Designing a nanobody against a Desulfitibacter tRNA methyltransferase

How does a binder grip a surface where greasy side chains lie among charged ones? Covering the greasy parts releases ordered water, but covering a charge costs energy unless a partner takes the water's place. That is the problem at this site on tRNA-(guanine-N1)-methyltransferase from Desulfitibacter, where strands and loops mix aromatic and aliphatic residues with glutamate, lysine and arginine. The structures and binding changes described here come from computation, and none has been observed in an experiment.

The target sequence, which may be one domain of the protein: MKVTDEKSLVEKVPFRAKIDGEPIIIIKVEDELFALHNQCPHLGCALHKGELEGYFLKCPCHDWIFDIRTGEFIDATEIKLPLYQTKIEEGTVYIFKEGRVD

The starting nanobody: EVQLVESGGGLVQPGGSLRLSCVGSGRTSGIIASGWYRQAPGQEPEFLARISVFGSIEYADSVKGRFTISRDLAKSTVYLQMDYLKPEDTAVYYCNALLHRNYADAWGQGTQVTVSS

Co-folded model of the target and the binder:
């Protein structure tokens, strides 16, 4: 699904979007894109309000830290945020639900 | 994929100060914590200080109040300010970067600190 132009993505600034009504964030780090569910699995806090440093996103409510590359909660890696695959074509950013590549 | 280079070591008199620097390069965005260790000949490495990606700091009891860890994220540099140095602080000082899961830690080559009159 088309989400935004590539130029709208600012390094290390979460970009909010929706896919099929689901809240997501897109994060650019070192020219790589990561797309994640925008709700912390603990209590549903909005992750775009959290602190980002490097590949690590801290939930603002209870300081859960996630690796945006894998979605993993760093203290218990079996807890994961849903990830979305990304694709850039002709300066447009596309996001796909798991397992779809077009 | 992370390379670390220490600098700032040298010879200093007892009671003196030194500031060590650790410059990181490569994929530094994957560092979850950075820290300092030291090793004297014939001894195990000793943990000194650690600073997490979001700024939490931990010190070994042996250096609390004398050593200060800090960083400059824009320069990918971690510092160790060492004050009130004693002869027993003589060692090779290493910086270290902890990487999240499935990646080996990164270590610098070490910098010699010698405290002697």
């Amino acid at each position: 699904m088309k989400v935004t132009d590539e130029k709208s993505l600012v390094e290390k600034v979460p970009f909010r979007a929706k896919i099929d009504g689901e809240p997501i964030i897109i994060i650019k780090v070192e020219d790589e894109l990561f797309a994640l569910h925008n709700q912390c699995p603990h209590l549903g806090c909005a992750l775009h309000k959290g602190e980002l440093e490097g590949y690590f996103l801290k939930c603002p409510c209870h300081d859960w830290i996630f690796d945006i590359r894998t979605g993993e909660f760093i203290d218990a890696t079996e807890i994961k945020l849903p990830l979305y695959q990304t694709k850039i074509e002709e300066g447009t950013v596309y996001i796909f639900k798991e397992g779809r590549v077009d | 994929e992370v390379q670390l280079v220490e600098s700032g070591g040298g010879l200093v008199q007892p009671g003196g100060s030194l500031r060590l620097s650790c410059v990181g390069s490569g994929r530094t965005s994957g560092i979850i914590a950075s820290g300092w260790y030291r090793q004297a000949p014939g001894q195990e490495p000793e943990f000194l200080a650690r600073i997490s990606v979001f700024g939490s700091i931990e010190y070994a009891d042996s250096v609390k109040g004398r050593f200060t860890i800090s960083r400059d994220l824009a320069k990918s540099t971690v510092y160790l300010q060492m004050d009130y140095l004693k002869p027993e602080d003589t060692a090779v000082y290493y910086c270290n970067a902890l990487l999240h899961r499935n990646y080996a830690d990164a270590w610098g080559q070490g910098t010699q600190v010698t405290v002697s009159s």

Residues are numbered sequentially along each chain, not by an antibody scheme. The nanobody's three binding loops are CDR1, CDR2 and CDR3. Each candidate makes one replacement in the binder and is compared with the reference, the best design so far, which at first is the starting nanobody.

1. Does F54S help or harm predicted binding? It harms it greatly. The binder's Phe54, in CDR2, lies against the target's Glu51, Leu52, Glu53, Phe56, Lys58 and Ile65. Even charged residues have carbon stems on which a ring can rest. Serine is probably too small and polar to cover this patch, and the candidate has no reliable bound pose.

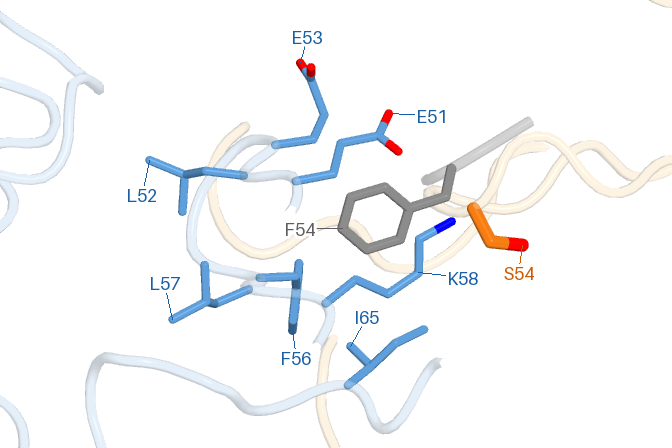
F54S overlaid on the reference pose, with the old side chain gray, the new one orange, and target residues including Leu52, Phe56 and Ile65 blue. The close-ups each come from a single predicted structure, whose polar contacts are dashed; the text follows the consensus of the predictions, so the two can differ.

2. Is the modelled effect of G30K on affinity positive, negative or null? Strongly negative. The binder's Gly30, in CDR1, only grazes the target's Tyr55, Phe56 and Arg69, and with lysine there the complex cannot be placed with confidence. Light contact need not mean spare room: glycine may be allowing a close approach, or a backbone bend that other residues resist.

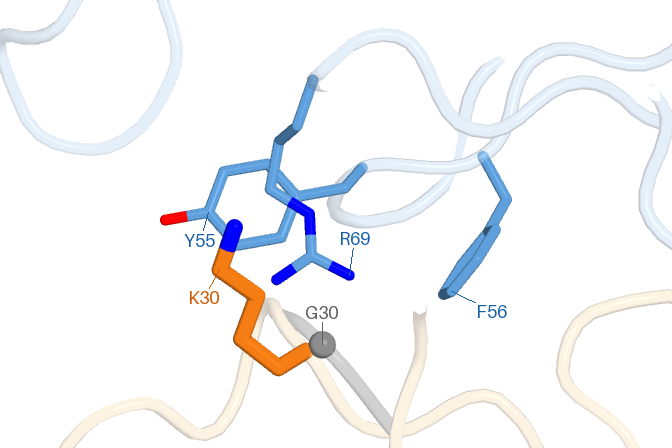
G30K overlaid on the reference pose, beside the target's Tyr55, Phe56 and Arg69.

3. What does F54V do to predicted affinity? It lowers it sharply, and no dependable pose emerges. Valine restores the greasy character that serine lacks, but it is short and branches next to the backbone. It probably cannot span the patch from the target's Leu52 to Ile65 as the ring does.

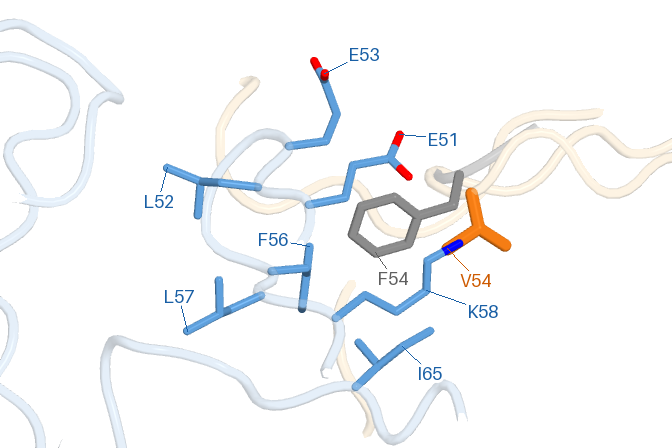
F54V overlaid on the reference pose, among the target's Leu52, Phe56 and Ile65.

4. Is F54L expected to help binding or harm it? It harms it, plainly though less severely than the previous candidate. Leucine reaches farther than valine and may recover some of the packing, but the pose remains uncertain. The target's Phe56 and its neighbours seem to suit a flat aromatic face better than a branched chain.

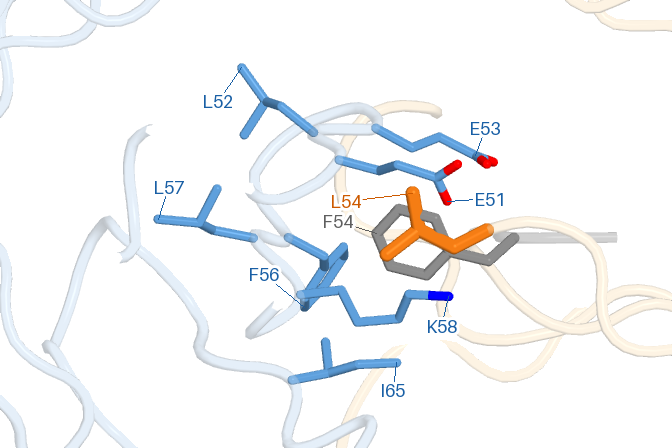
F54L with the target's Leu52, Phe56, Lys58 and Ile65.

5. Does V53E have a positive, negative or null effect on computed affinity? A large negative one. The binder's Val53, in CDR2, packs against the target's Glu53 and Phe56. A glutamate here would bring a negative charge up to another acid and a nonpolar ring, which could explain why no convincing complex forms.

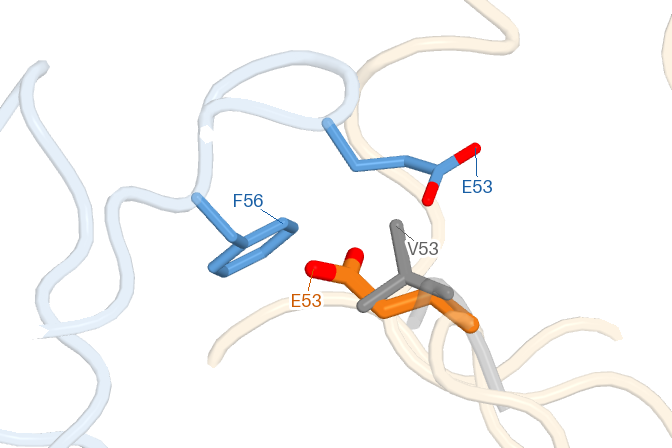
V53E beside the target's Glu53 and Phe56.

6. How does S29Y change predicted affinity? It lowers it a great deal. The binder's Ser29, in CDR1, hydrogen-bonds to the target's Glu30, rests on Gly54 and Tyr55, and pairs its backbone with that of Tyr55. Tyrosine keeps a hydroxyl but carries it at the end of a bulky ring, probably too much for so close a fit. The candidate finds no secure pose.

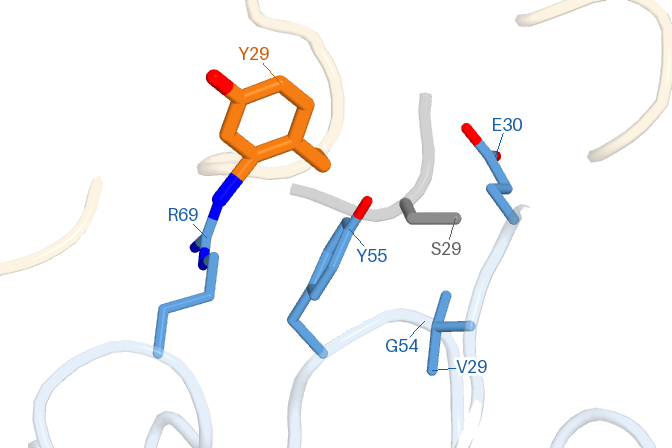
S29Y with the target's Val29, Glu30, Gly54, Tyr55 and Arg69.

7. Does I31L help or harm binding in the model? It does heavy harm, leaving the pose unresolved. The binder's Ile31, in CDR1, only brushes the target's Phe56, so contacts do not explain the loss. Leucine has the same atoms with the branch moved outward, and that difference may matter to the shape of the loop.

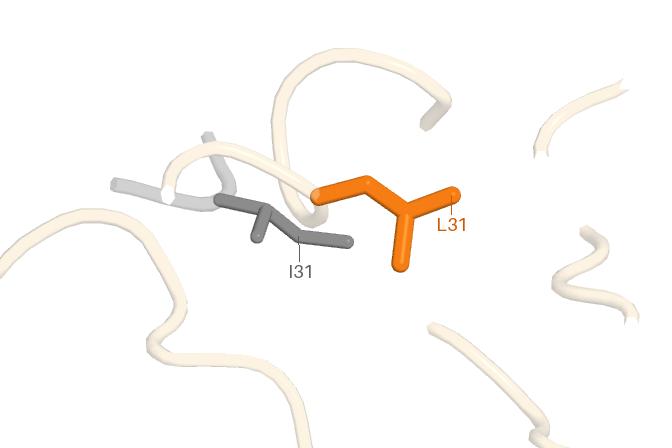
I31L overlaid on the reference pose, with no target residue near enough to draw.

8. Is the predicted effect of G30V positive, negative or null? Negative, by a wide margin. The light contacts of the binder's Gly30 with the target's Tyr55, Phe56 and Arg69 give way to no trustworthy pose. Valine is uncharged, so lysine's charge cannot be the whole story at this position. Crowding or lost backbone freedom would fit both results.

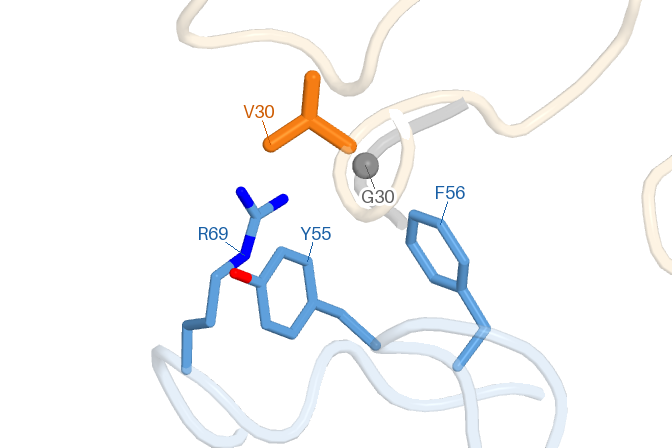
G30V overlaid on the reference pose, next to the target's Tyr55, Phe56 and Arg69.

9. What does R101P do to modelled affinity? It clearly raises it. The binder's Arg101, in CDR3, hardly reaches the target's Glu72, whereas proline packs against the target's Thr77. The binder's His100 gives up its packing on the target's Phe56 and Ile74 and its hydrogen bond to Asp67, and bonds to Glu72 instead. The binder's Asn102 gains a hydrogen bond to the target's Thr77, and its Arg27 gains a salt bridge to the target's Glu32. Proline restricts the backbone, so it may hold CDR3 in a shape that suits this target loop. The candidate becomes the reference, and Pro101 is carried forward.

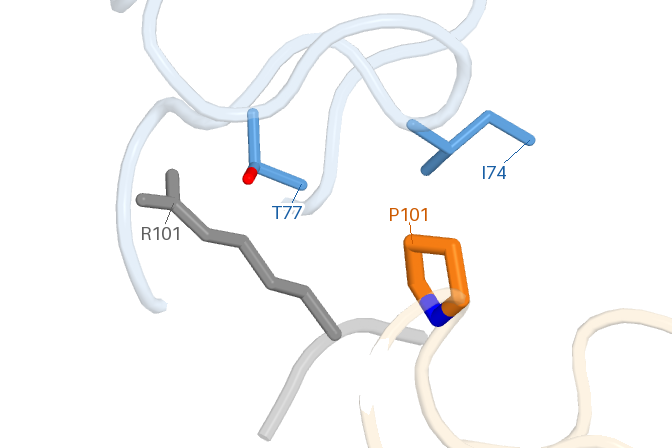
R101P near the target's Ile74 and Thr77, with the Arg101 binder overlaid on the candidate's pose.

10. Does S29D help or harm predicted binding? It harms it badly, with no settled pose. The binder's Ser29 can donate a hydrogen bond to the target's Glu30, while aspartate normally cannot and would repel that acid. Taken with the tyrosine result, this suggests that the position needs a side chain both small and neutral.

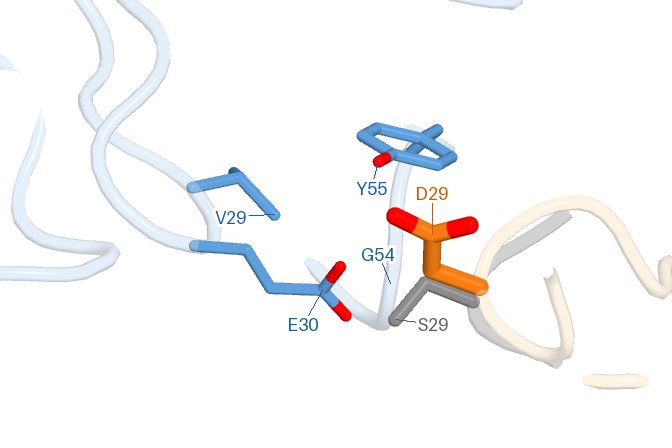
S29D overlaid on the reference pose, by the target's Val29, Glu30, Gly54 and Tyr55.

11. Is the computed effect of T28I on affinity positive, negative or null? Very negative. Neither threonine nor isoleucine at this CDR1 position keeps steady contact with the target. The changes appear in CDR3, where the binder's Asn102 loses its hydrogen bond to the target's Thr77 and the binder's His100 comes to rest on the target's Asp67. The binder may sit a little differently, but these shifts do not readily account for so large a loss.

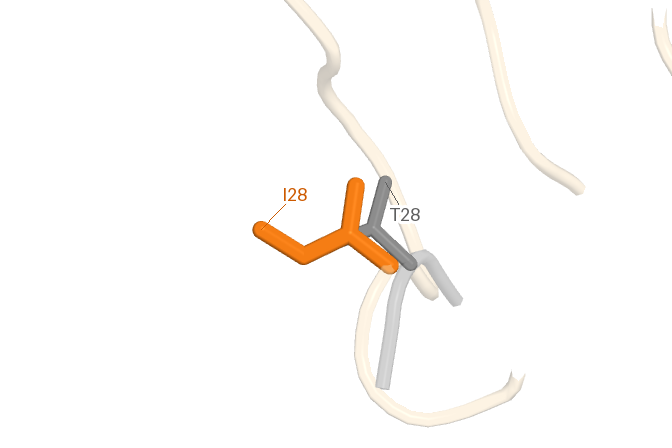
T28I, with no target residue close enough to be shown.

12. What is G30R predicted to do to affinity? It lowers it steeply. Arginine just touches the target's Phe56 and Arg69 and loses glycine's slight contact with Tyr55. Its neighbours in CDR1 suffer: Arg27 loses its salt bridge to the target's Glu32 and its hydrogen bond to Tyr55, and Ser29 loses its bond to the target's Glu30. The binder's His100 gains packing on the target's Asp67, which does not compensate. A side chain at position 30 appears to disturb the loop's fit.

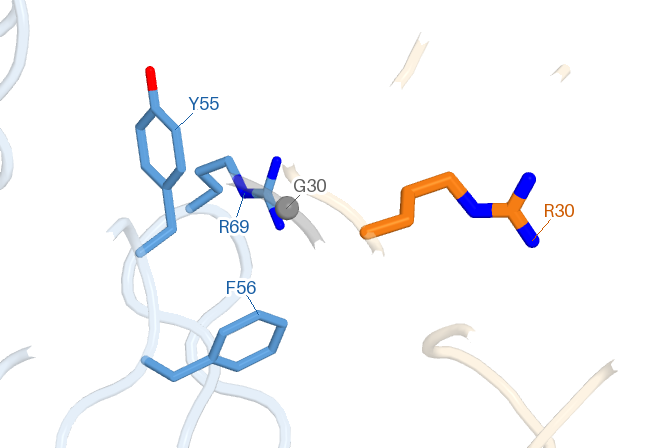
G30R alongside the target's Tyr55, Phe56 and Arg69.

13. With Pro101 in place, does F54L help or harm modelled binding? It harms it, this time severely. In this reference the binder's Phe54 touches the target's Leu57 as well as its earlier partners, and leucine again yields no reliable pose. The rearranged CDR3 does not seem to relieve the dependence on the ring in CDR2.

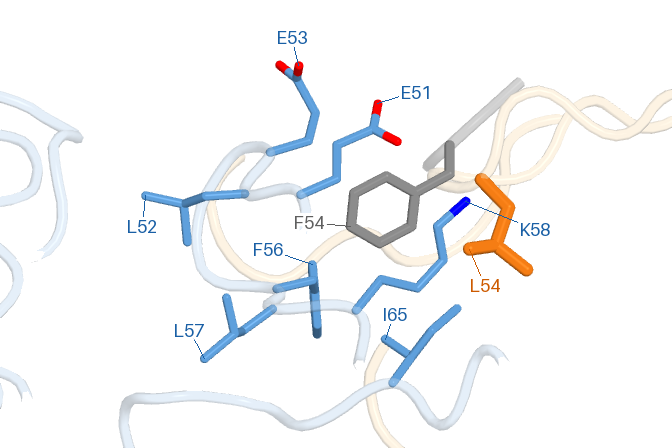
F54L overlaid on the reference pose, among the target's Leu52, Phe56, Leu57 and Ile65.

14. Is F54W positive, negative or null for predicted affinity? Strongly negative, and the bound arrangement becomes uncertain. Tryptophan is aromatic like the binder's Phe54, but its two fused rings may not fit the space bordered by the target's Leu52, Phe56, Lys58 and Ile65. Since smaller residues also lose, the patch appears to select for size and shape as well as greasiness.

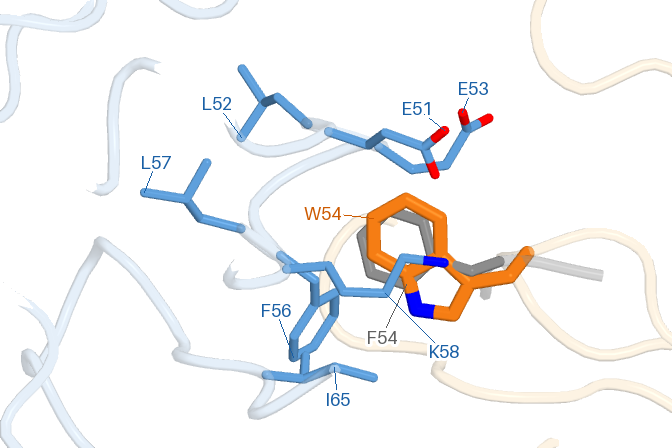
F54W with the target's Leu52, Phe56, Lys58 and Ile65.

15. What does G30P do to expected affinity? It lowers it greatly, and no credible pose remains by the target's Tyr55, Phe56 and Arg69. Proline swaps the most flexible backbone for the most restricted. Stiffening presumably pays only when it fixes a useful shape, and all four replacements of the binder's Gly30 suggest that CDR1 needs glycine's freedom or its small size.

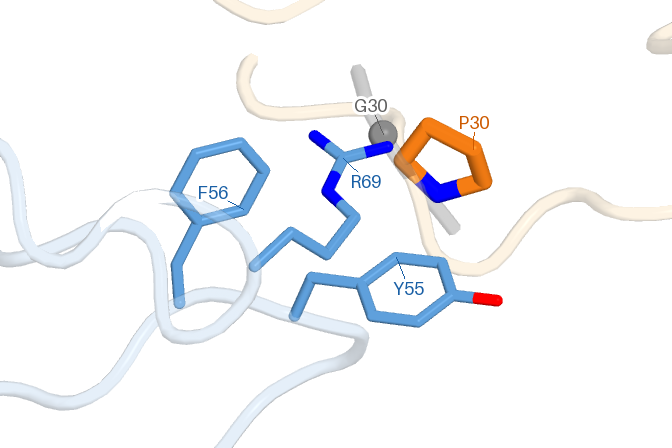
G30P beside the target's Tyr55, Phe56 and Arg69.

16. On the Pro101 reference, does S29Y help or harm predicted binding? It does great harm, as before. The binder's Ser29 still bonds to the target's Glu30 and to the backbone of Tyr55, and tyrosine again leaves the placement in doubt. The likely lack of room here is not eased by the change in CDR3.

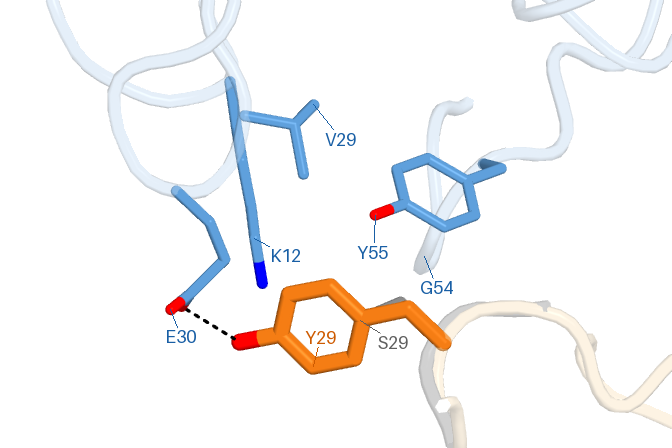
S29Y with the target's Lys12, Val29, Glu30, Gly54 and Tyr55.

17. Is the modelled effect of N102Q positive, negative or null? Plainly negative. The binder's Asn102, in CDR3, hydrogen-bonds to the target's Thr77, whereas glutamine makes only glancing contact. The binder's Pro101 also comes off Thr77, and its Arg27 loses its links to the target's Glu32 and Tyr55. Glutamine offers the same amide one carbon farther out, so reach is probably what matters.

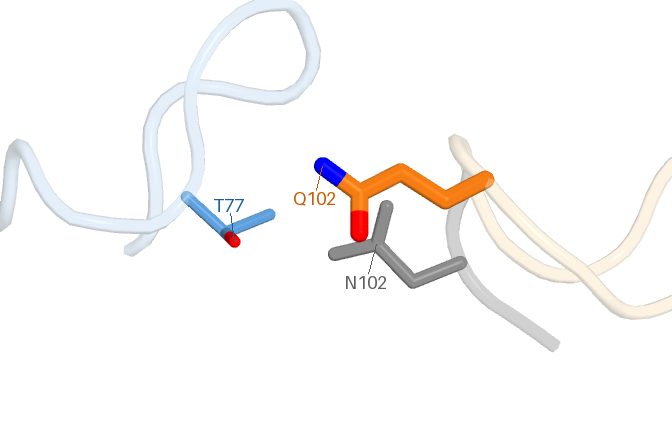
N102Q next to the target's Thr77.

18. What does F54S do to predicted affinity in the presence of Pro101? It lowers it sharply once more. The binder's packing against the target's strands, from Glu51 to Ile65, is replaced by no well-defined pose. The CDR3 contacts with the target's Glu72 and Thr77 seem unable to hold the complex without the phenylalanine.

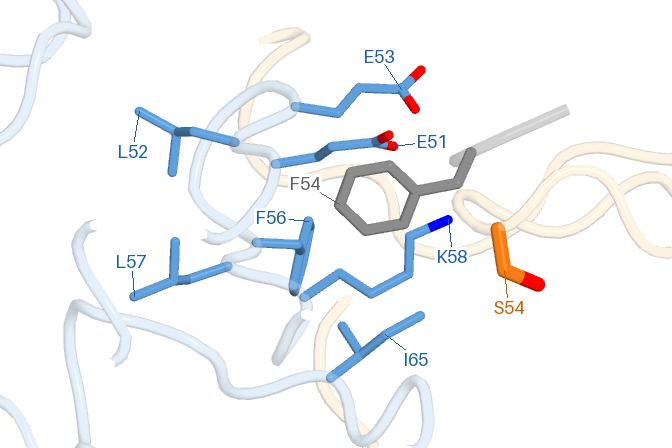
F54S among the target's Leu52, Phe56, Leu57 and Ile65.

19. Does S34T help or harm computed binding? It clearly helps. Neither serine nor threonine at this CDR1 position touches the target steadily, yet two contacts appear with the target's Glu53: a backbone hydrogen bond involving the binder's Phe54, and a salt bridge from Arg71 in the binder's framework. Threonine's extra methyl group may firm up the binder's own structure and so position these residues, though the contacts do not reveal how. The candidate becomes the reference.

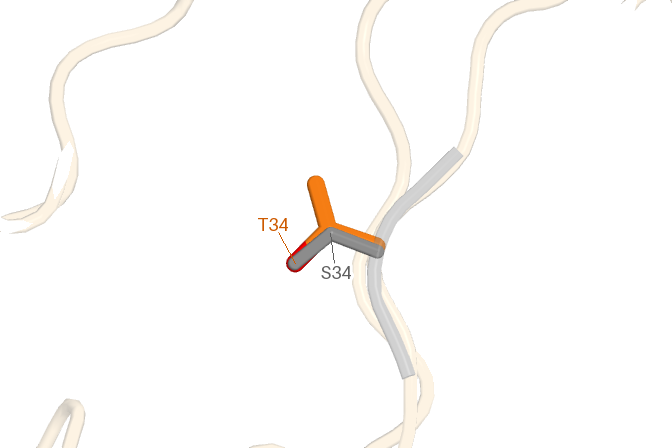
S34T, with no target residue within drawing distance.

The best design overall carries R101P+S34T, and its sequence is: EVQLVESGGGLVQPGGSLRLSCVGSGRTSGIIATGWYRQAPGQEPEFLARISVFGSIEYADSVKGRFTISRDLAKSTVYLQMDYLKPEDTAVYYCNALLHPNYADAWGQGTQVTVSS

It is predicted to bind far better than the starting nanobody, although its modelled interface is only moderately certain.

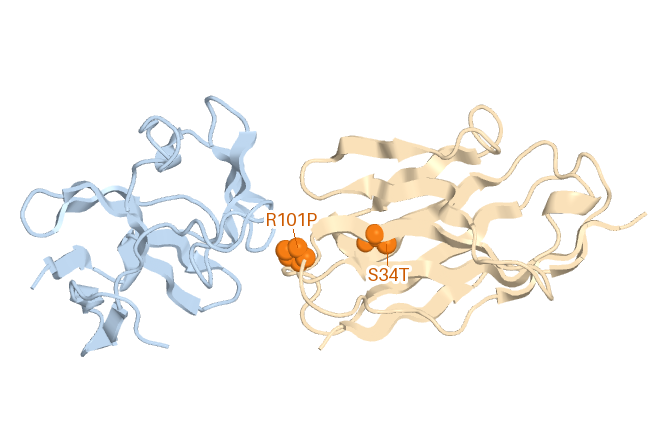
The whole final complex, with the target pale blue, the binder pale orange and the side chains that differ from the start as orange spheres.

What, then, does this target want from a binder? The predictions favor phenylalanine at binder position 54, covering the strand patch around the target's Leu52, Phe56, Leu57 and Ile65; serine, valine, leucine and tryptophan all do worse. Nonpolar Val53 and Ile32 of the binder add to the packing on the target's Phe56. The target's Glu53 is met by the binder's Arg71 and Leu73, and an acid at binder position 53 is best avoided.

In CDR1, the predictions favor a small, neutral hydrogen-bond donor at position 29, facing the target's Glu30 and Tyr55, and glycine at position 30. Thr28, Ile31 and Thr34 of the binder are each preferred to the one alternative tried, despite little or no target contact. The binder's Arg27 is a less dependable partner, since it ends up near the like charge of the target's Arg69.

In CDR3, the predictions favor proline at 101 and the short amide of asparagine at 102 against the target's Thr77, with His100 bonding to the target's Glu72. Across the site, they argue against added bulk at binder positions 29 and 30, acids facing the target's glutamates, and any of the tested substitutes for the ring of Phe54.